# Editing a minibinder against chum salmon cystatin

The target was cystatin from Oncorhynchus keta.

Target sequence: GLVGGPMDANMNDQGTRDALQFAVVEHNKKTNDMFVRQVAKVVNAQKQVVSGMKYIFTVQMGRTPCRKGGVEKICSVHKDPQMAVPYKCTFEVWSRPWMSDIQMVKNQCES

Starting binder sequence: MNKNKKIDNEKDLLEALKEVLEEAEKSDDLVKIQQLFAALFKRIKSKKNGRLFVKALKEFVKKQGYSDEEKLEFQDVIDYFKEEIKK

Computed backbone of the complex, before any changes:
Amino acid sequence: GLVGGPMDANMNDQGTRDALQFAVVEHNKKTNDMFVRQVAKVVNAQKQVVSGMKYIFTVQMGRTPCRKGGVEKICSVHKDPQMAVPYKCTFEVWSRPWMSDIQMVKNQCES
Amino acid sequence: MNKNKKIDNEKDLLEALKEVLEEAEKSDDLVKIQQLFAALFKRIKSKKNGRLFVKALKEFVKKQGYSDEEKLEFQDVIDYFKEEIKK
């Protein structure tokens, strides 16, 4: 299909929210930290019609008090920056729902 | 509705399509719309019901005021489902 330019993604859209949640899960799989990180702030969210939808998120990620491995409760990012240890990430997620395909194609964070 | 129930007759397909079409018409989120149709497609067991599904999807796309880019995207989606039915 045709490639369109990026446009703003509405965080109220389920597709946008699902893509960000997928990215957060994939990000946490790659970290060596035993604590879960969550989005502290969405700095920017864009989407782009490709074959499917590519979502582009710029977020601040912060540590929560919850451990990896199946925590069921919602875990808030620590309010104390020394505990949250925040960092900025860019995530790109490519979704082709009709073929049950969702992929993390960029997971790039500040050092 | 039972979102995991397999659909093996036309009556159940038409009921499920009514639900999906109503939800899809309320949304301007293309990914959500594609997810709704994909979830229904996975429940379809027969080629006949697959063809009815594709017809309904084509009619839905025709009714929407989609841009040319959006229409081409749905053509990719439709083509995928058409090929899956042949299997």

All structures and effects on binding were computed with a model, and none was measured.

## 1. Val31Ile

The first candidate enlarged Val31, in the binder's second helix, by one carbon. The valine had no assignable contacts, because the model could not place the starting design reliably. The edit ranked just as poorly and left the placement unresolved.

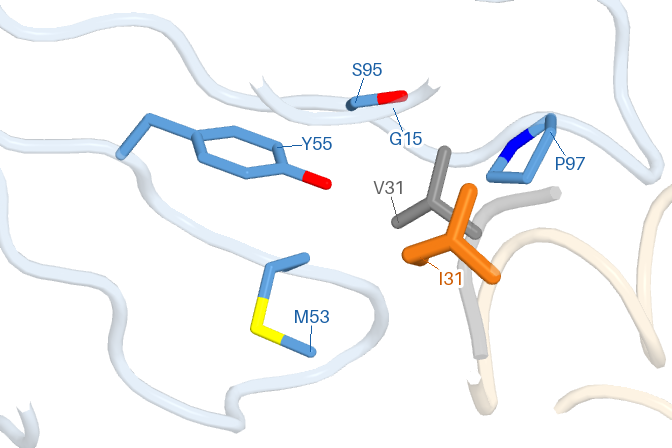
Val31Ile, with the old side chain in gray, the new one in orange, and target residues including Gly15, Tyr55 and Pro97 in blue. Throughout, dashed lines are the polar contacts of just the one model drawn; some don't hold up in repeat predictions, and the text doesn't count them.

## 2. Lys42Gln

Lys42, also in the binder's second helix and without a known partner, became a neutral glutamine. The ranking stayed equally low. Removing this positive charge did not settle the binder on the target.

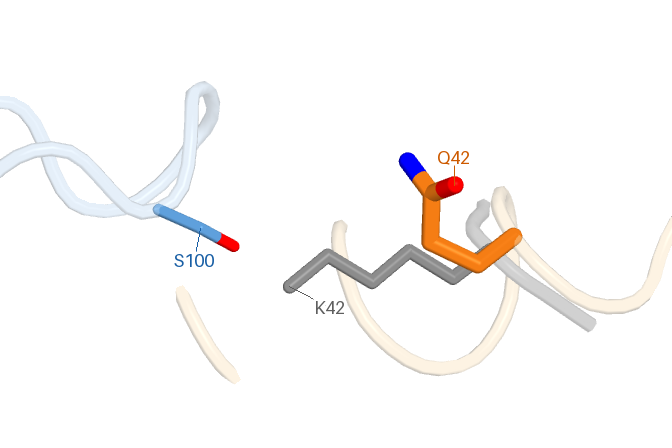
Lys42Gln, shown with target Ser100.

## 3. Val31Ile/Gln35Glu

This candidate combined isoleucine at binder position 31 with a negative charge one helical turn along. Neither original residue had defined contacts. By the model, binding was no more likely than before, and there was still no dependable interface to interpret.

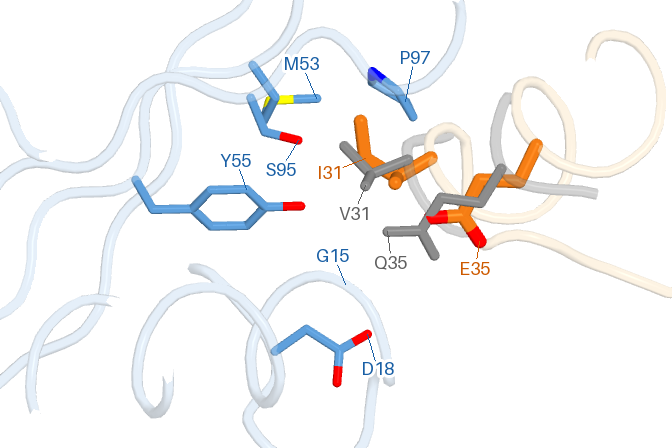
Val31Ile/Gln35Glu, with target Gly15, Asp18, Tyr55 and Pro97.

## 4. Glu59Lys/Glu69Phe

Two binder glutamates without assignable partners were replaced, one by lysine in the third helix and one by phenylalanine in the fourth. The pair brought neither a predicted gain nor a loss. Placement remained uncertain, and the starting sequence was kept.

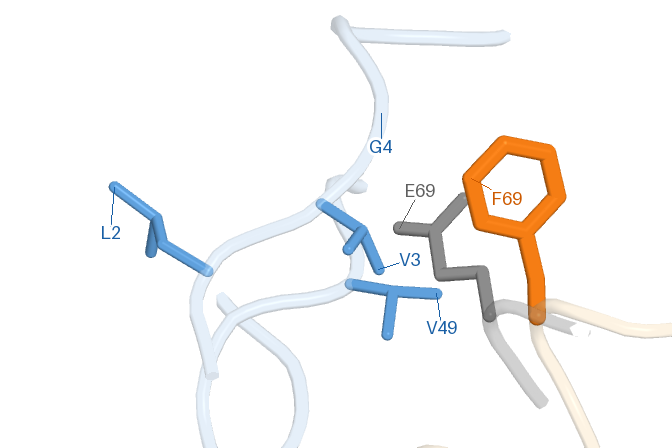
Glu69Phe, with target Leu2, Val3, Gly4 and Val49.

## 5. Val31Thr

Binder Val31, still without defined contacts, became threonine, which has a similar shape but a hydroxyl in place of one methyl group. The candidate ranked better and became the best design so far.

The model now placed the binder, with Thr31 against the target's helical Gly15 and loop residue Pro97. Since neither valine nor isoleucine had achieved this, the site probably suited a small side chain with some polarity.

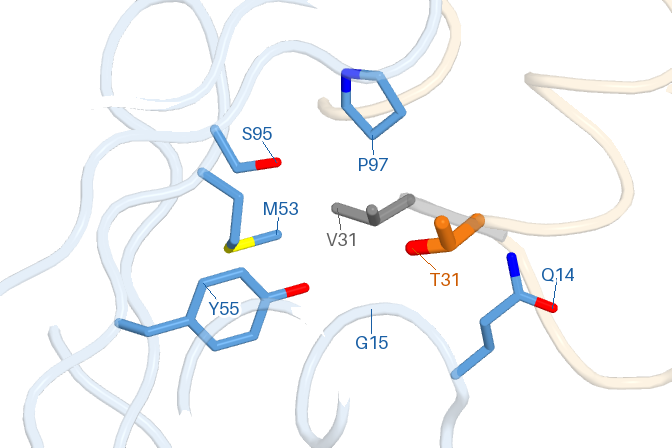
Val31Thr, with target Gly15, Tyr55, Ser95 and Pro97.

## 6. Gln64Lys/Asp76Met

Gln64, in the binder's third helix, had no consistent target partner. Asp76, in the fourth, lay against target Ser51 and Trp98 and hydrogen-bonded to the backbone of Gly52. Replacing both gave a predicted loss.

The binder's position became uncertain again. Methionine cannot reproduce aspartate's hydrogen bonding, a plausible cause, although the lysine may have contributed.

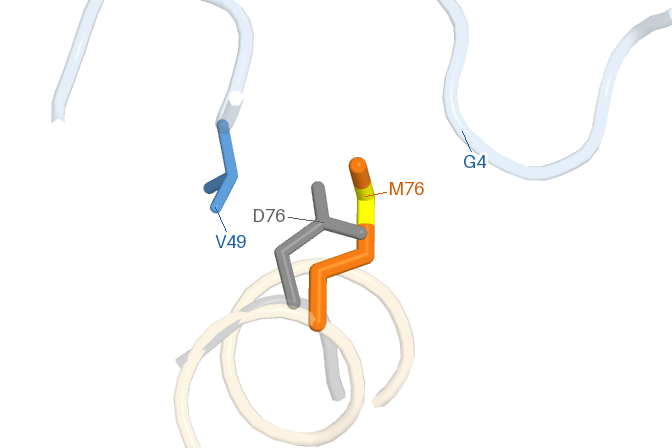
Asp76Met, with target Gly4 and Val49 and the old binder overlaid on the new pose.

## 7. Lys32Tyr/Glu73Ser

Lys32, in the binder's second helix, only grazed target Gln14, while Glu73, in the fourth, rested on target Met53. With both edits, the candidate ranked far better and became the best design so far.

Tyr32 lay against target Gln14, and Ser73 hydrogen-bonded to the target backbone at Val50 and Gly52. The binder also shifted: its Asp29 gained a hydrogen bond to target Gly15 and its Leu30 met target Met53, while its Asp76 lost the bond to Gly52. The short serine may have let the helix approach the target loop, and tyrosine offered a broad packing surface, but neither edit was tested alone.

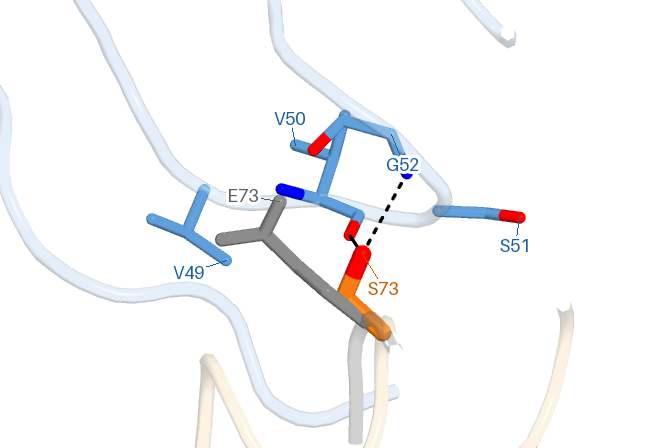
Glu73Ser, with target Val49 to Gly52 and the old binder overlaid on the new pose.

## 8. Gln35Val

Binder Gln35, which leaned on target Pro97, became valine. The ranking hardly moved, and glutamine was retained. Valine reached the same proline, although binder Thr31 lost touch with it. This suggested that the contact did not require glutamine's amide.

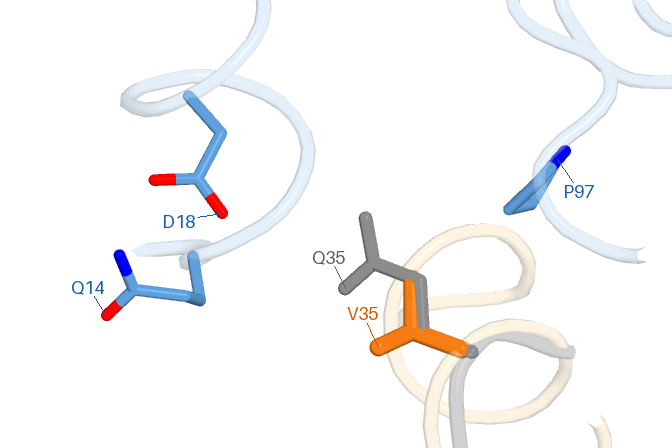
Gln35Val, with target Gln14, Asp18 and Pro97.

## 9. Asp29His/Gln35Thr

Asp29, in a binder loop, sat against the similarly charged target Asp13 and hydrogen-bonded to the backbone of Gln14 and Gly15. Binder Gln35 touched target Pro97. Editing both made binding far less likely, by the model.

No reliable arrangement remained. Because position 35 had tolerated valine, suspicion fell on losing Asp29, whose carboxylate is well suited to backbone NH groups at the start of a helix.

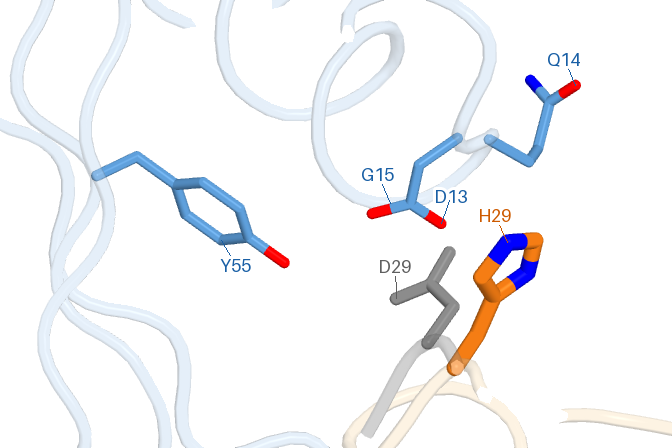
Asp29His, with target Asp13, Gln14, Gly15 and Tyr55.

## 10. Asp28Arg/Asp29Tyr

Both of these binder loop aspartates lay near target Asp13, and Asp29 also supplied the backbone hydrogen bonds. The replacements produced a large predicted loss, and the model could no longer place the binder with confidence. Any relief of charge repulsion was apparently outweighed, perhaps by lost hydrogen bonds or added bulk.

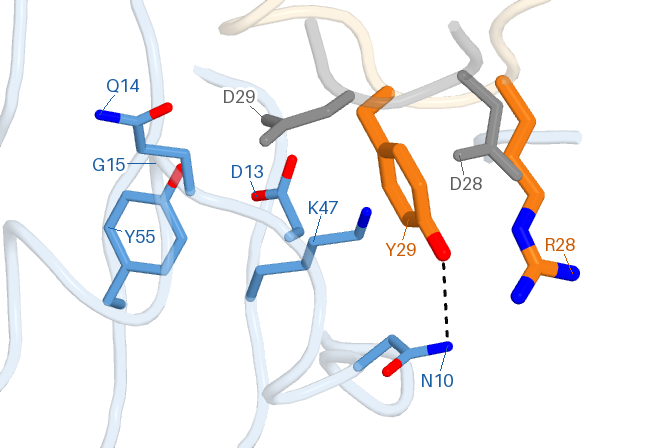
Asp28Arg/Asp29Tyr, with target Asn10, Asp13, Gln14 and Gly15.

## 11. Gln34Lys

Gln34, in the binder's second helix, nestled against target Pro97 and Trp98. Lysine there ranked far worse and left no trustworthy interface. This single edit isolated the position: a charged group may be costly to strip of water beside these largely nonpolar rings.

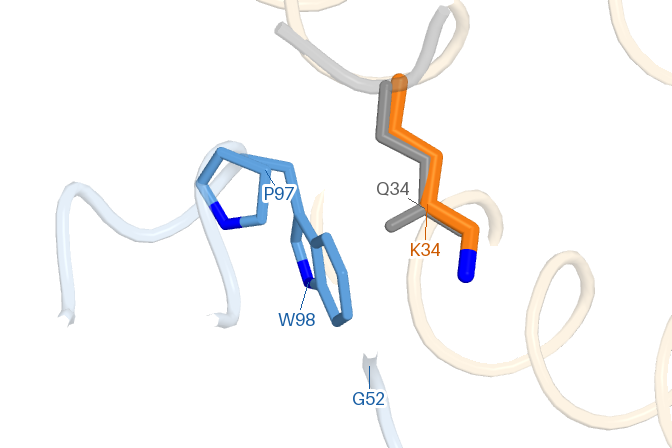
Gln34Lys, with target Gly52, Pro97 and Trp98.

## 12. Asp29His/Val77Ile

This candidate replaced binder Asp29, partner to the target's Gln14 and Gly15 backbone, and enlarged binder Val77, which met target Trp98 from the fourth helix. A large predicted loss followed, with no settled placement. Losing the aspartate was again a likely cause, though crowding by isoleucine could not be excluded.

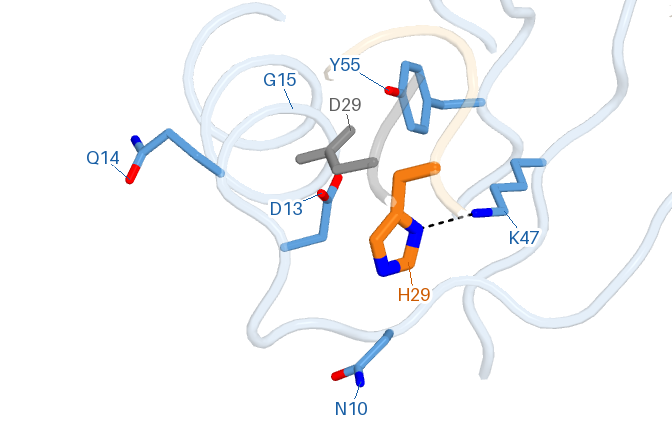
Asp29His, with target Asp13, Gln14, Gly15 and Lys47.

## 13. Asp76Tyr

In the best design so far, Asp76 hydrogen-bonded to target Ser51. With tyrosine in its place, the candidate ranked worse.

The ring lay against target Ser51 and Trp98, and binder Glu69 gained a hydrogen bond to target Gly4. However, binder Glu70, Leu72 and Ser73 lost their respective contacts with target Val49, Leu2 and Val50. The bulkier residue seemed to disturb the fit along the fourth helix.

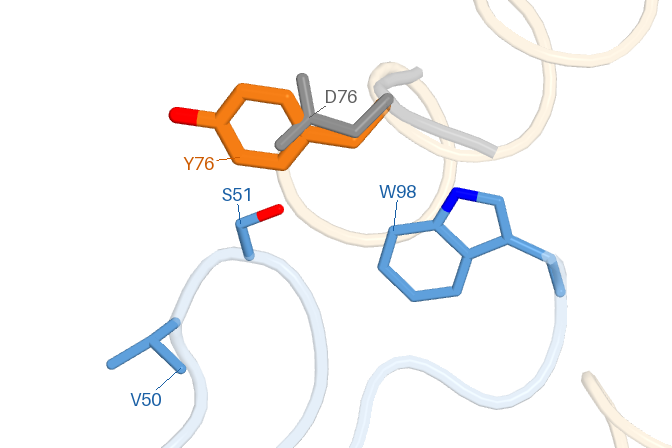
Asp76Tyr, with target Val50, Ser51 and Trp98.

## 14. Asp29His/Glu69Leu

Binder Asp29 held the target backbone at Gln14 and Gly15, while binder Glu69 touched target Leu2, Val3, Gly4 and Val49. The model rated the edited candidate far less likely to bind.

In a shifted pose, His29 touched target Gln14 without the backbone hydrogen bonds, and Leu69 met target Met7, Lys47 and Val49. Binder Leu30 and Thr31 also lost contacts, consistent with Asp29 anchoring that region, although leucine could have driven the shift too.

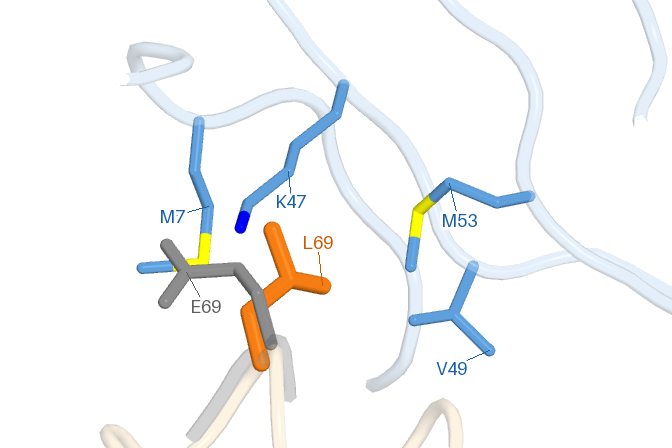
Glu69Leu, with target Met7, Lys47, Val49 and Met53 and the old binder overlaid on the new pose.

## 15. Asp29Asn/Thr31Trp

Binder Asp29, with its backbone hydrogen bonds, became its neutral counterpart. Binder Thr31, which by now hydrogen-bonded to target Tyr55 besides touching Gly15 and Pro97, became tryptophan. This pair ranked far worse.

Asn29 merely brushed target Asp13. Trp31 contacted target Gln14, Gly15 and Pro97 and hydrogen-bonded to Ser95 instead of Tyr55. The new contacts apparently could not replace the original polar ones, but either edit might have been responsible.

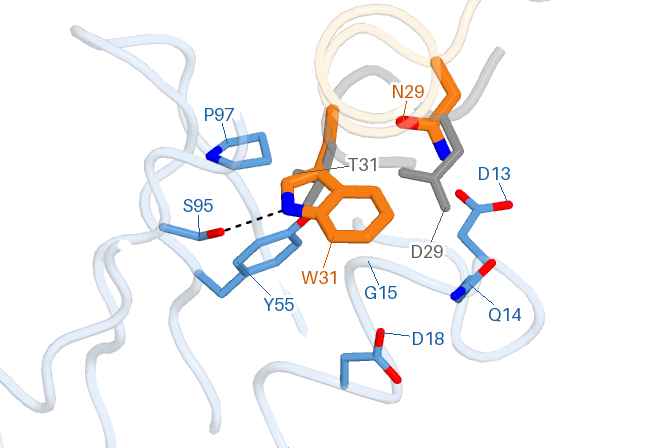
Asp29Asn/Thr31Trp, with target Asp13, Gln14, Gly15, Tyr55, Ser95 and Pro97.

## 16. Gln35Val/Val77Tyr

Binder Gln35 and Val77 rested on target Pro97 and Trp98, respectively. Changing them together caused a large predicted loss and left the pose unresolved. Gln35Val alone had been about neutral, which pointed to Val77Tyr. There was probably too little room for its ring beside the target's tryptophan.

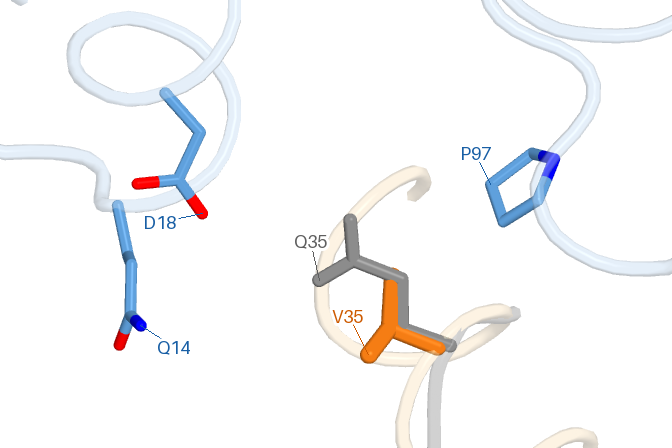
Gln35Val, shown with target Gln14, Asp18 and Pro97.

## 17. Glu69Ala/Phe81Tyr

In the binder's fourth helix, Glu69 touched target Leu2, Val3, Gly4 and Val49, and Phe81 lay against target Trp98. The two edits brought a predicted gain, making this the best design so far.

Ala69 still met target Leu2 and Val49, and Tyr81 stayed against Trp98, while binder Thr31 and Ala38 lost contact with target Pro97 and Trp98, respectively. Removing a charge from nonpolar surroundings may have helped, but the contacts did not clearly explain the gain or separate the edits.

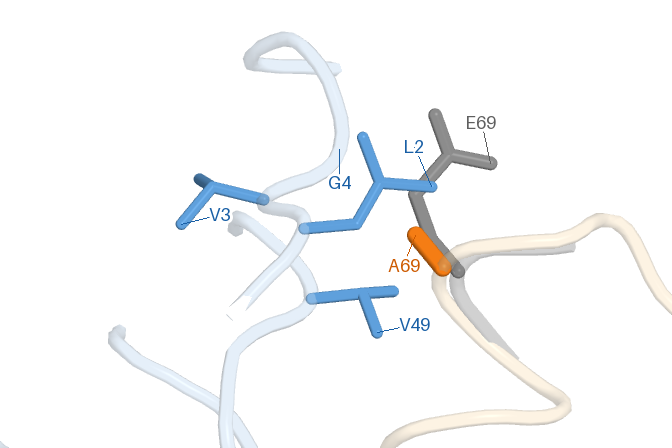
Glu69Ala, with target Leu2, Val3, Gly4 and Val49.

## 18. Gln35Met

Binder Gln35, still against target Pro97, became methionine. By the model, binding was about as likely as before, so the edit was not kept. Like valine, methionine preserved the proline contact, again suggesting a tolerant position.

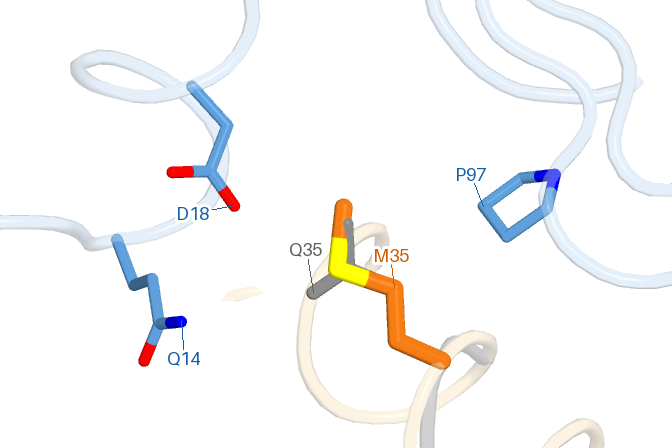
Gln35Met, with target Gln14, Asp18 and Pro97.

## What this target wants from a binder

Candidate 17 was the best overall. Carrying Val31Thr/Lys32Tyr/Glu69Ala/Glu73Ser/Phe81Tyr, it ranked far better than the start and had a confidently predicted interface.

Final binder sequence: MNKNKKIDNEKDLLEALKEVLEEAEKSDDLTYIQQLFAALFKRIKSKKNGRLFVKALKEFVKKQGYSDAEKLSFQDVIDYYKEEIKK

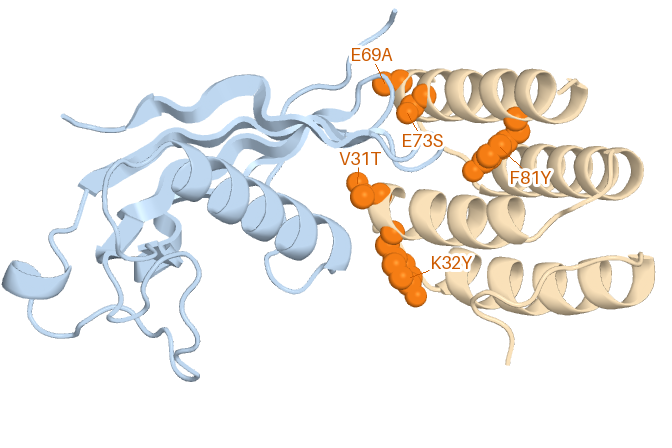
The final complex, with the target in pale blue, the binder in pale orange and side chains that differ from the start as orange spheres.

Near the target's helix, the predictions favored aspartate at binder position 29, hydrogen-bonding to the backbone of target Gln14 and Gly15, and a small, polar threonine at 31, reaching target Tyr55. Every candidate that replaced Asp29 ranked far worse, although each carried another edit.

Along the target's N-terminus and its Val49 to Gly52 segment, they favored short binder side chains: alanine at 69 for nonpolar contact, and serine at 73 and aspartate at 76 for hydrogen bonds. Ser73 shared its credit with Tyr32, and Ala69 with Tyr81. Around target Pro97 and Trp98, the preferred binder offered neutral Gln34, compact Val77 and aromatic Tyr80 and Tyr81, while position 35 accepted glutamine, valine or methionine.

The predictions argued against lysine at binder position 34, large rings at 76 and probably 77, and giving up Asp29's backbone hydrogen bonds merely to remove a nearby like charge.